Fitting a minibinder to an archaeal SCP2 domain

A protein surface that mixes exposed aromatic rings, aliphatic side chains and charges poses a double problem: a partner must shield the nonpolar groups from water without stranding the polar ones. The site in this case was such a surface, a largely helical region of an SCP2 domain-containing protein from a Nitrososphaeria archaeon.

The target sequence was: MDEKIDSDQQSEPLMLYLKKKIEEYSKRPEIMEKLSGIEASVQVRPVDDKPFFLRVSGGFIEINEGELIDPLVTVIARKNDLKKLIDREADPFVYYFAGKIRVTGRVFEAAELLRILLKEIK

The 66-residue minibinder began as: SEEEEEEDKLYIAKFGFIELLEILRKNDPEKSKEAIKAFKEIKKKHKGDKKKLYEEVKKLIKKFSQ

In silico complex, binder last:
């Protein structure tokens, strides 16, 4: 295992954390089939880390550094807060009212992608 | 499991409601305050009932998106 598993892993770039999980997950045939019906994108903008995006098109997941012109959903927060939301260790409402997260876009159009990713990569 | 599915639905719906609140804050701050108040009431009323809370959050999103 090449990845760190202590406190240094919590400071790992968020994109790399997600990329490792998504790459392992996307090799499974049942997940590839579910992805074939999805066209969605999520822009992630950590205020203290590099921006990156997730895009599903044609049955493939892409996660790359950078910003999309017209992402379906954009989420903005600190890196560690985003990690906790991805891992379901934080309540999105608590974070929103504390000023820790902003969300824009068409969340329910991205919902199928988010449900698959959040349910399967945990 | 049915409870796990309801938790997933509620989790995603929370992001949808947050997105709605962002729009309302810019366009109609009084309506944003009403939406927040309504959410706090349903959260208190349905504490511990994720299925009911999910249904009520969906109703709020529909009501305040018009």
């Amino acid at each position: 295992m090449d990845e760190k598993i202590d406190s240094d892993q919590q400071s790992e770039p968020l994109m790399l954390y997600l990329k490792k999980k998504i790459e392992e997950y996307s090799k499974r045939p049942e997940i590839m089939e579910k992805l074939s019906g999805i066209e969605a994108s999520v822009q992630v903008r950590p205020v203290d880390d590099k921006p990156f995006f997730l895009r599903v098109s044609g049955g493939f997941i892409e996660i790359n550094e950078g910003e999309l012109i017209d992402p379906l959903v954009t989420v903005i927060a600190r890196k560690n807060d985003l990690k906790k939301l991805i891992d379901r260790e934080a309540d999105p409402f608590v974070y929103y009212f504390a000023g820790k997260i902003r969300v824009t876009g068409r969340v329910f159009e991205a919902a199928e992608l988010l449900r698959i990713l959040l349910k399967e990569i945990k | 499991s049915e409870e796990e599915e309801e938790e997933d639905k509620l989790y995603i719906a929370k992001f949808g409601f947050i997105e709605l609140l962002e729009i309302l804050r810019k366009n109609d701050p009084e309506k944003s305050k009403e939406a927040i108040k309504a959410f706090k009431e349903i959260k208190k009323k349905h504490k511990g009932d994720k299925k009911k809370l999910y249904e009520e959050v969906k109703k709020l999103i529909k009501k305040f998106s018009q």

All structures and changes in binding described here came from computation, and none was measured. Each step made substitutions in the incumbent, the best design up to that point.

In the starting model, the binder's first helix made most of the contacts. Its Tyr11, Ile12, Phe15 and Ile18 lay against nonpolar target residues including Pro92, Phe93 and Leu118, while its Asp8 and Lys14 formed salt bridges with target Arg88 and Asp91, respectively.

The first step made Glu5→Ile and Glu19→Gly in the binder. Predicted binding was about the same, and the incumbent stayed. Position 5 lost only a glancing contact with target Arg115. Glycine gave up most of Glu19's packing against target Val103, Thr104, Gly105 and Val107, while binder Glu22 gained a hydrogen bond to target Tyr96. Either that packing was worth little in this pose or the new bond offset its loss.

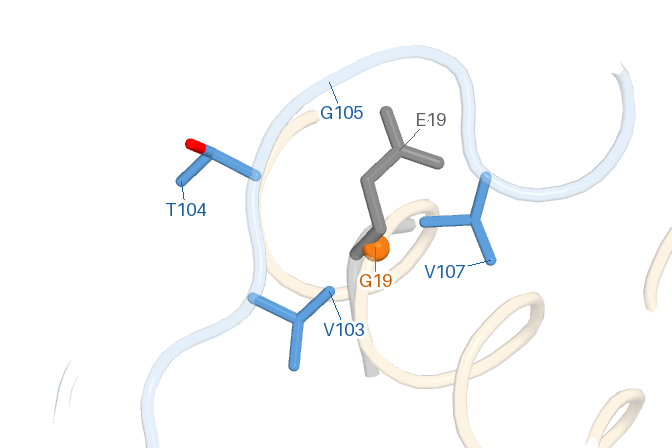
Glu19→Gly beside target Val103, Thr104, Gly105 and Val107, with the old side chain gray, the new residue orange and the target's residues blue. Dashes in these pictures mark polar contacts in a single prediction; the text counts only contacts that most of the models share.

The second step combined Ile12→Val, Leu21→Ile and Glu22→Met, giving a far poorer predicted binder that was set aside. The shorter Val12 no longer reached target Leu118, and the β-branched Ile21 only grazed target Tyr96 and Phe97. Met22 stayed against Tyr96 but exchanged target Arg102 for Val103. Thinner nonpolar packing at two points along the helix was a plausible cause.

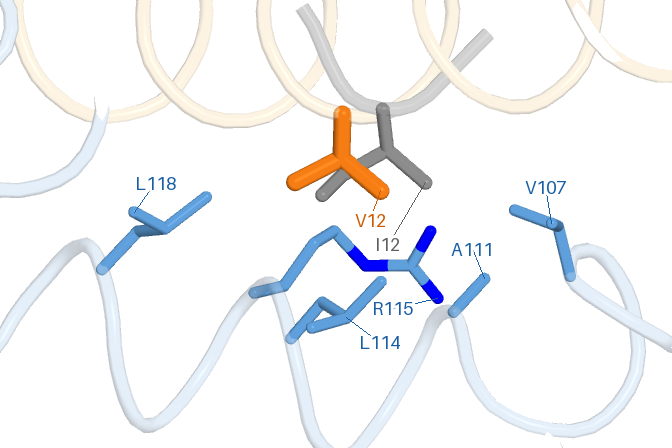
Ile12→Val among target Ala111, Leu114, Arg115 and Leu118.

Lys14→Leu and Leu21→Tyr, the third step, were predicted to stabilize the complex greatly, and the variant became the incumbent. Leu14 kept contact with target Phe93 but gave up the lysine's salt bridge to Asp91. Tyr21 set an aromatic ring against target Tyr96 and Phe97, where leucine had been.

The whole binder also shifted. Its Asp8 left target Arg88 for salt bridges with Arg115 and Lys119, its Glu7 paired with Lys119, and its Tyr11 lost hydrogen bonds to the target backbone at Leu85 and Ala90. Binder Glu19 now hydrogen-bonded to the backbone of target Val107 and Phe108. The gain may have owed as much to this new seating as to either side chain.

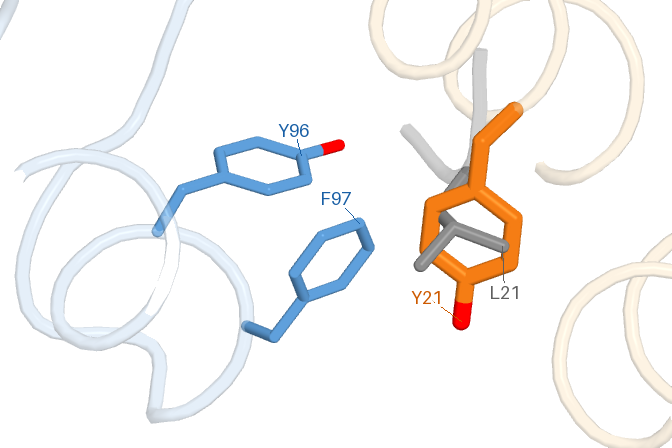
Leu21→Tyr beside target Tyr96 and Phe97.

With Asp8→Tyr, Phe15→Arg and Glu19→Gln in the fourth step, the modelled interaction became much weaker, and the incumbent stood. The variant could not be placed reliably, so any explanation rested on the old contacts. Tyrosine removed the charge that had paired with target Arg115 and Lys119, and arginine was probably ill suited to the nonpolar patch of target Phe93, Val107, Ala111 and Leu114 that Phe15 had covered.

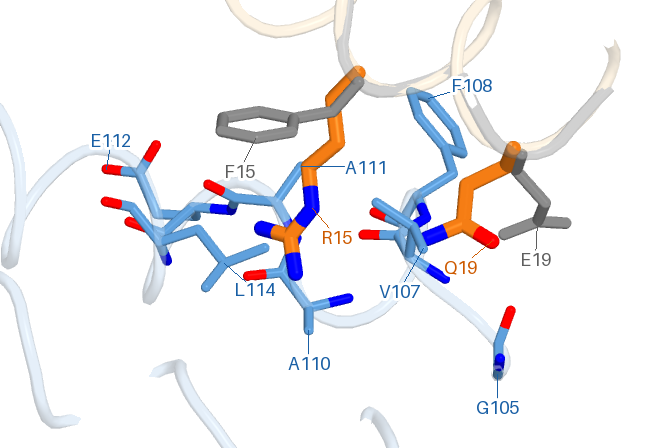
Phe15→Arg and Glu19→Gln, overlaid on the earlier pose, near target Val107, Phe108, Ala111 and Leu114.

The fifth step, Glu7→Trp with Leu14→Trp, was predicted to destabilize the complex severely and was not kept. Trp7 merely brushed target Lys119, with which the glutamate had formed a salt bridge. Trp14 met target Phe93 as leucine had, finding no new partner for its bulk. The lost ion pair or an awkward fit of the larger ring may have outweighed binder Phe15's added contacts with target Arg115 and Leu118.

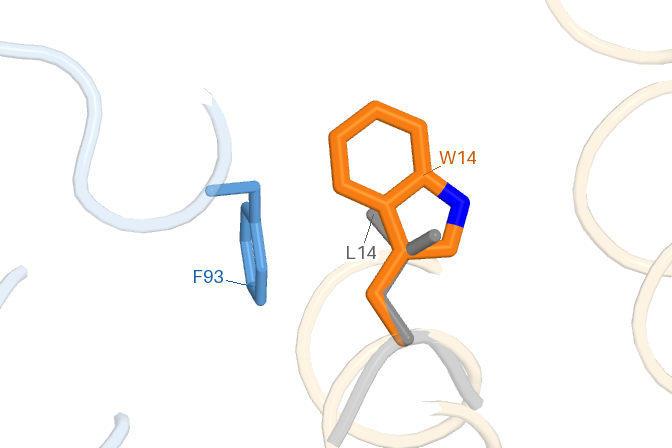
Leu14→Trp beside target Phe93.

Tyr21→Ala and Lys40→Leu made up the sixth step, and this much poorer predicted binder was discarded. Alanine lost target Phe97 and scarcely reached Tyr96. On the binder's second helix, Leu40 made only marginal contact with Phe97, where lysine had had no steady partner. Uncovering the target's two rings was the likely cost.

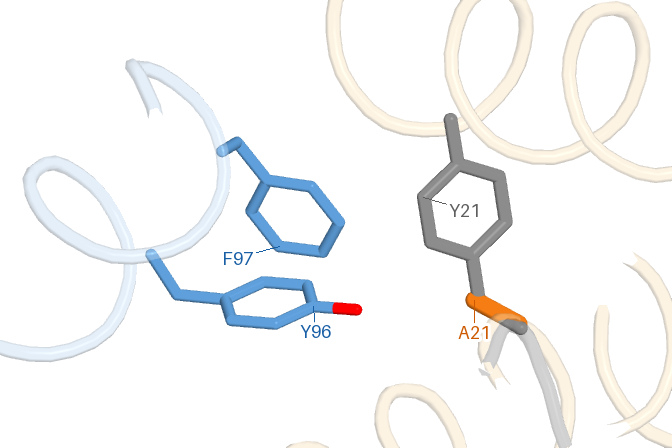
Tyr21→Ala beside target Tyr96 and Phe97.

In the seventh step, Tyr11→Trp and Phe39→Trp strengthened the modelled interaction, and both were carried forward. Trp11 retained the tyrosine's contacts with target Phe93, Arg115 and Lys119 and extended to Pro92 and Leu118. Trp39 lay against target Phe97 as phenylalanine had, and binder Phe15 picked up target Arg115. The broader indole at position 11 offered the readiest explanation, although neither substitution was tested alone.

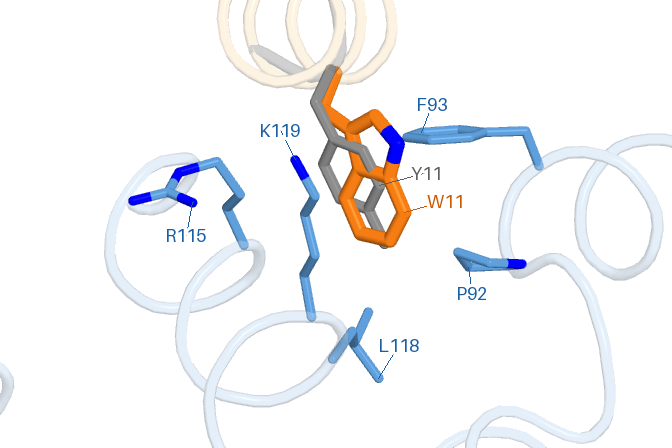
Tyr11→Trp among target Pro92, Phe93, Arg115, Leu118 and Lys119.

The eighth step paired Glu7→Trp with Phe15→Glu. Predicted binding fell sharply, leaving the incumbent in place. No dependable pose emerged, but tryptophan could not preserve the salt bridge to target Lys119. Glutamate also put a carboxylate where a ring had met target Val107, Ala111 and Leu114, and stripping water from that charge would probably be costly.

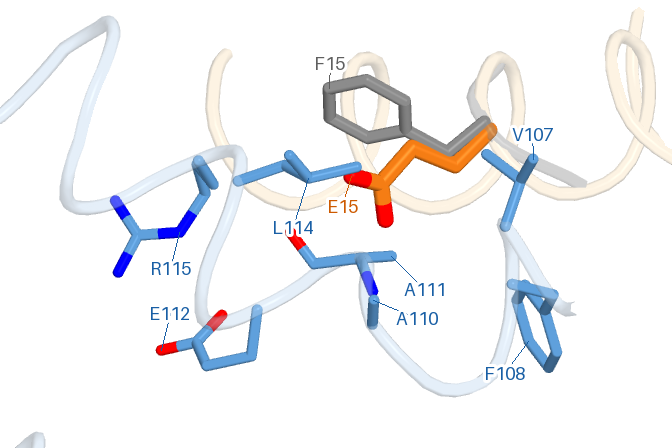
Phe15→Glu, overlaid on the earlier pose, near target Val107, Ala111, Glu112, Leu114 and Arg115.

Leu14→Gly, Ile36→Thr and Lys47→Pro followed in the ninth step, yielding a poorer predicted binder that was not retained. Gly14 all but lost target Phe93, and Thr36 all but lost target Phe97. Binder Glu7's salt bridge also disappeared, although Trp39 gained contact with Phe93. Position 47, in a binder loop, had no steady contact before or after. Reduced cover of the target's rings, perhaps with glycine's tendency to loosen a helix, could account for the decline.

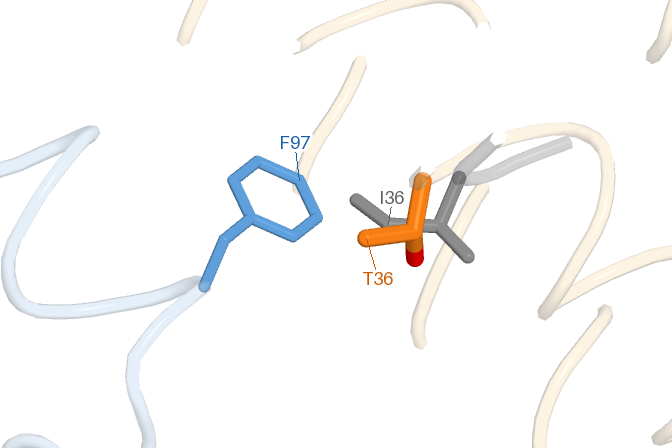
Ile36→Thr beside target Phe97.

The tenth step introduced Glu7→Tyr and Phe15→Trp. The modelled interaction weakened greatly, and neither was adopted. Tyr7 rested on target Lys119 without a charge to pair with it. Trp15 gained target Pro92 and lost Arg115, and its binder neighbours rearranged: Trp11 left Pro92 and gained Ala111 and Leu114, while Ile12 lost Arg115. The larger ring may have disturbed a close fit, but its effect could not be separated from the missing salt bridge.

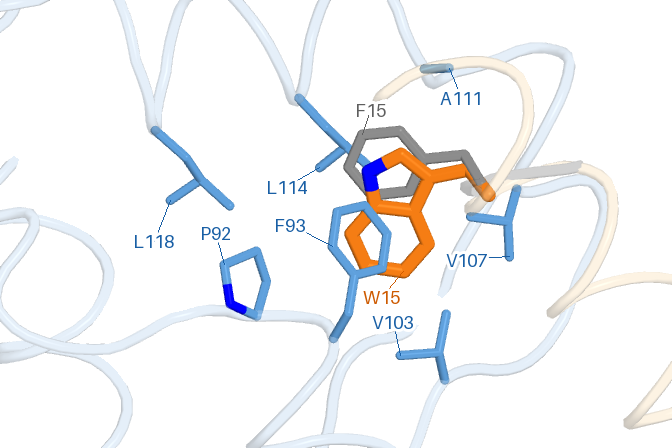
Phe15→Trp among target Pro92, Phe93, Val107, Ala111 and Leu114.

Tyr21→His, Ile36→Lys and Lys47→Pro, the eleventh step, produced a better predicted binder and a new incumbent. His21 remained against target Tyr96 and Phe97 and added a hydrogen bond to Tyr96. Lys36 preserved the isoleucine's contact with Phe97 and hydrogen-bonded to that residue's backbone. Both thus added a polar interaction while keeping their packing, which plausibly explained the gain. Pro47 again had no lasting contact with the target, and its contribution was unknown.

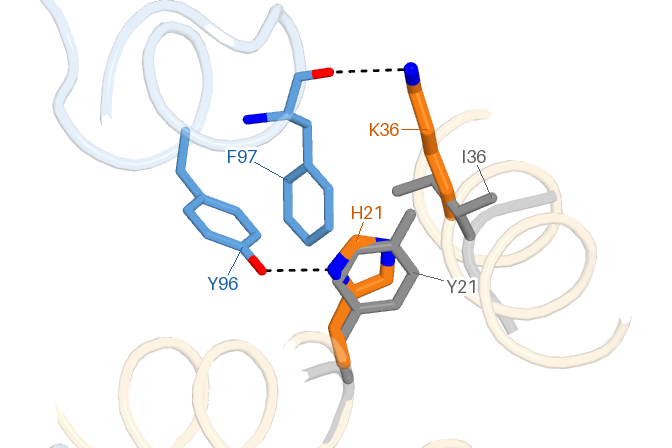
Tyr21→His and Ile36→Lys beside target Tyr96 and Phe97.

In the twelfth step, Ile18→Val and Glu22→Phe left predicted binding essentially unchanged, so the incumbent remained. Val18 kept target Phe93 and Tyr96 and added Phe97. Phe22 traded the hydrogen bond to Tyr96 for packing against target Val103, Thr104 and Val107, while binder Glu19 ceased to pack against Val107. Gains and losses apparently balanced.

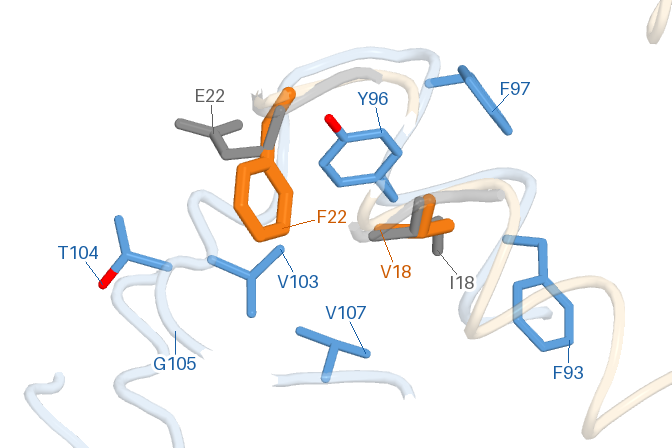
Glu22→Phe and Ile18→Val near target Phe93, Tyr96, Phe97, Val103, Thr104 and Val107.

Glu7→Asp and Phe17→Leu came in the thirteenth step, made no appreciable difference to the modelled interaction, and were not taken up. Asp7 lost the glutamate's packing against target Lys119 but still formed the salt bridge, and Leu17 took over the contact with target Phe97. This suggested that charge mattered more than length at position 7, and that position 17 did not require a ring.

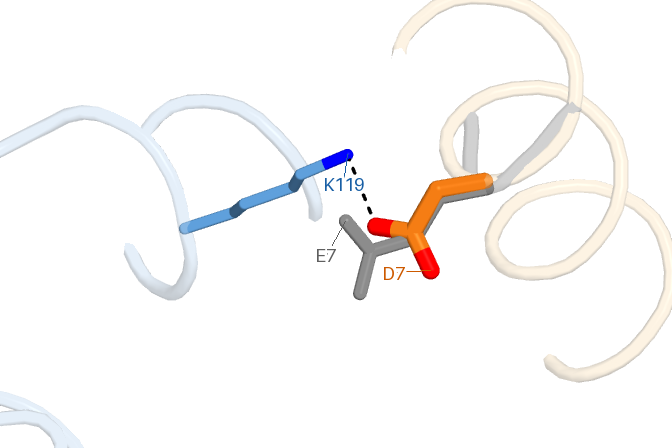
Glu7→Asp beside target Lys119.

The fourteenth step, Asp8→Ile, Phe15→Tyr and Phe17→Ser, was predicted to destabilize the complex greatly and was rejected. The variant's placement was too uncertain to assign contacts. Isoleucine could not replace Asp8's salt bridges to target Arg115 and Lys119, serine offered little surface to target Phe97, and tyrosine added a hydroxyl to a ring that had sat in largely nonpolar surroundings. Any of these might have contributed.

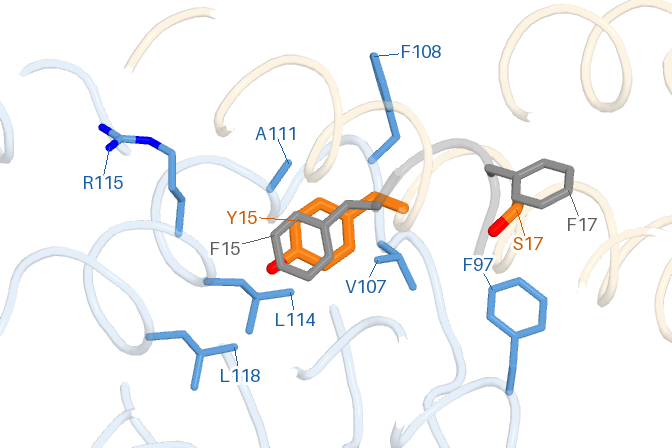
Phe15→Tyr and Phe17→Ser, overlaid on the earlier pose, near target Phe97, Val107, Ala111, Leu114 and Arg115.

Glu19→Leu and Glu22→Lys, the fifteenth step, gave a far poorer predicted binder, and the incumbent held. Leu19 lost the hydrogen bonds to the backbone of target Val107 and Phe108 and only skimmed Phe108. Lys22 bonded to the backbone of target Val103 instead of to Tyr96. Binder Lys43 gained a salt bridge to target Asp91, but Glu7 lost its own to Lys119.

Backbone amides at the start of a helix are good partners for a carboxylate, so losing Glu19 was a likely cause. Its removal had been tolerated in the first step, but that was before the shift in pose had given it these bonds.

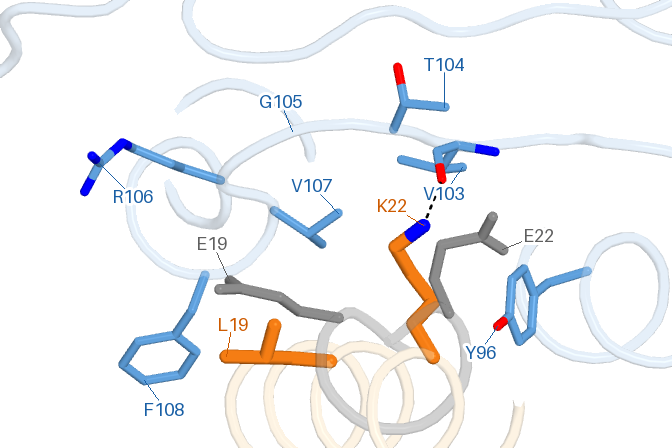
Glu22→Lys and Glu19→Leu near target Tyr96, Val103, Arg106, Val107 and Phe108.

With Trp11→Glu and Ile18→Asp in the sixteenth step, the modelled interaction became far weaker, and the variant was dropped. It had no reliable bound arrangement. Trp11 had covered target Pro92, Phe93 and Leu118, and Ile18 had lain on target Phe93 and Tyr96. Smaller, charged side chains presumably could neither fill those spaces nor shed their water cheaply.

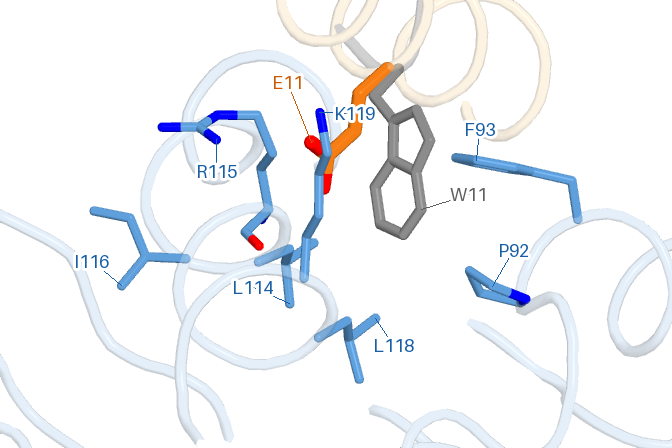
Trp11→Glu, overlaid on the earlier pose, near target Pro92, Phe93, Arg115, Leu118 and Lys119.

The best design overall was the incumbent from the eleventh step, a far better predicted binder than the start, with a confidently modelled interface. It carried Tyr11→Trp, Lys14→Leu, Leu21→His, Ile36→Lys, Phe39→Trp and Lys47→Pro.

Its sequence was: SEEEEEEDKLWIALFGFIELHEILRKNDPEKSKEAKKAWKEIKKKHPGDKKKLYEEVKKLIKKFSQ

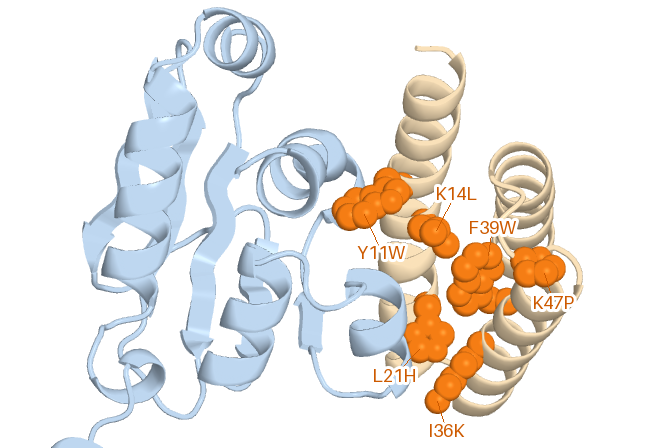
The whole final complex, with the target pale blue, the binder pale orange and the side chains that differ from the start as orange spheres.

Because substitutions always came in groups, preferences at single positions remained inferences. The predictions favored a nonpolar face on the binder's first helix, laid over target Phe93 and its aliphatic neighbours: tryptophan at 11, phenylalanine at 15 and aliphatic side chains at 12, 14 and 18. Around target Tyr96 and Phe97, they favored rings at binder positions 21 and 39, a nonpolar residue at 17, and side chains at 21 and 36 able both to pack and to hydrogen-bond. At the edges they favored acids, at 7 and 8 for target Lys119 and Arg115, and at 19 for the backbone of target Val107 and Phe108. They disfavored designs that put charge at binder positions 11, 15 or 18, replaced Phe15 even with another aromatic residue, cut 14 or 21 down to a very small residue, or removed the flanking acids once these had found their partners.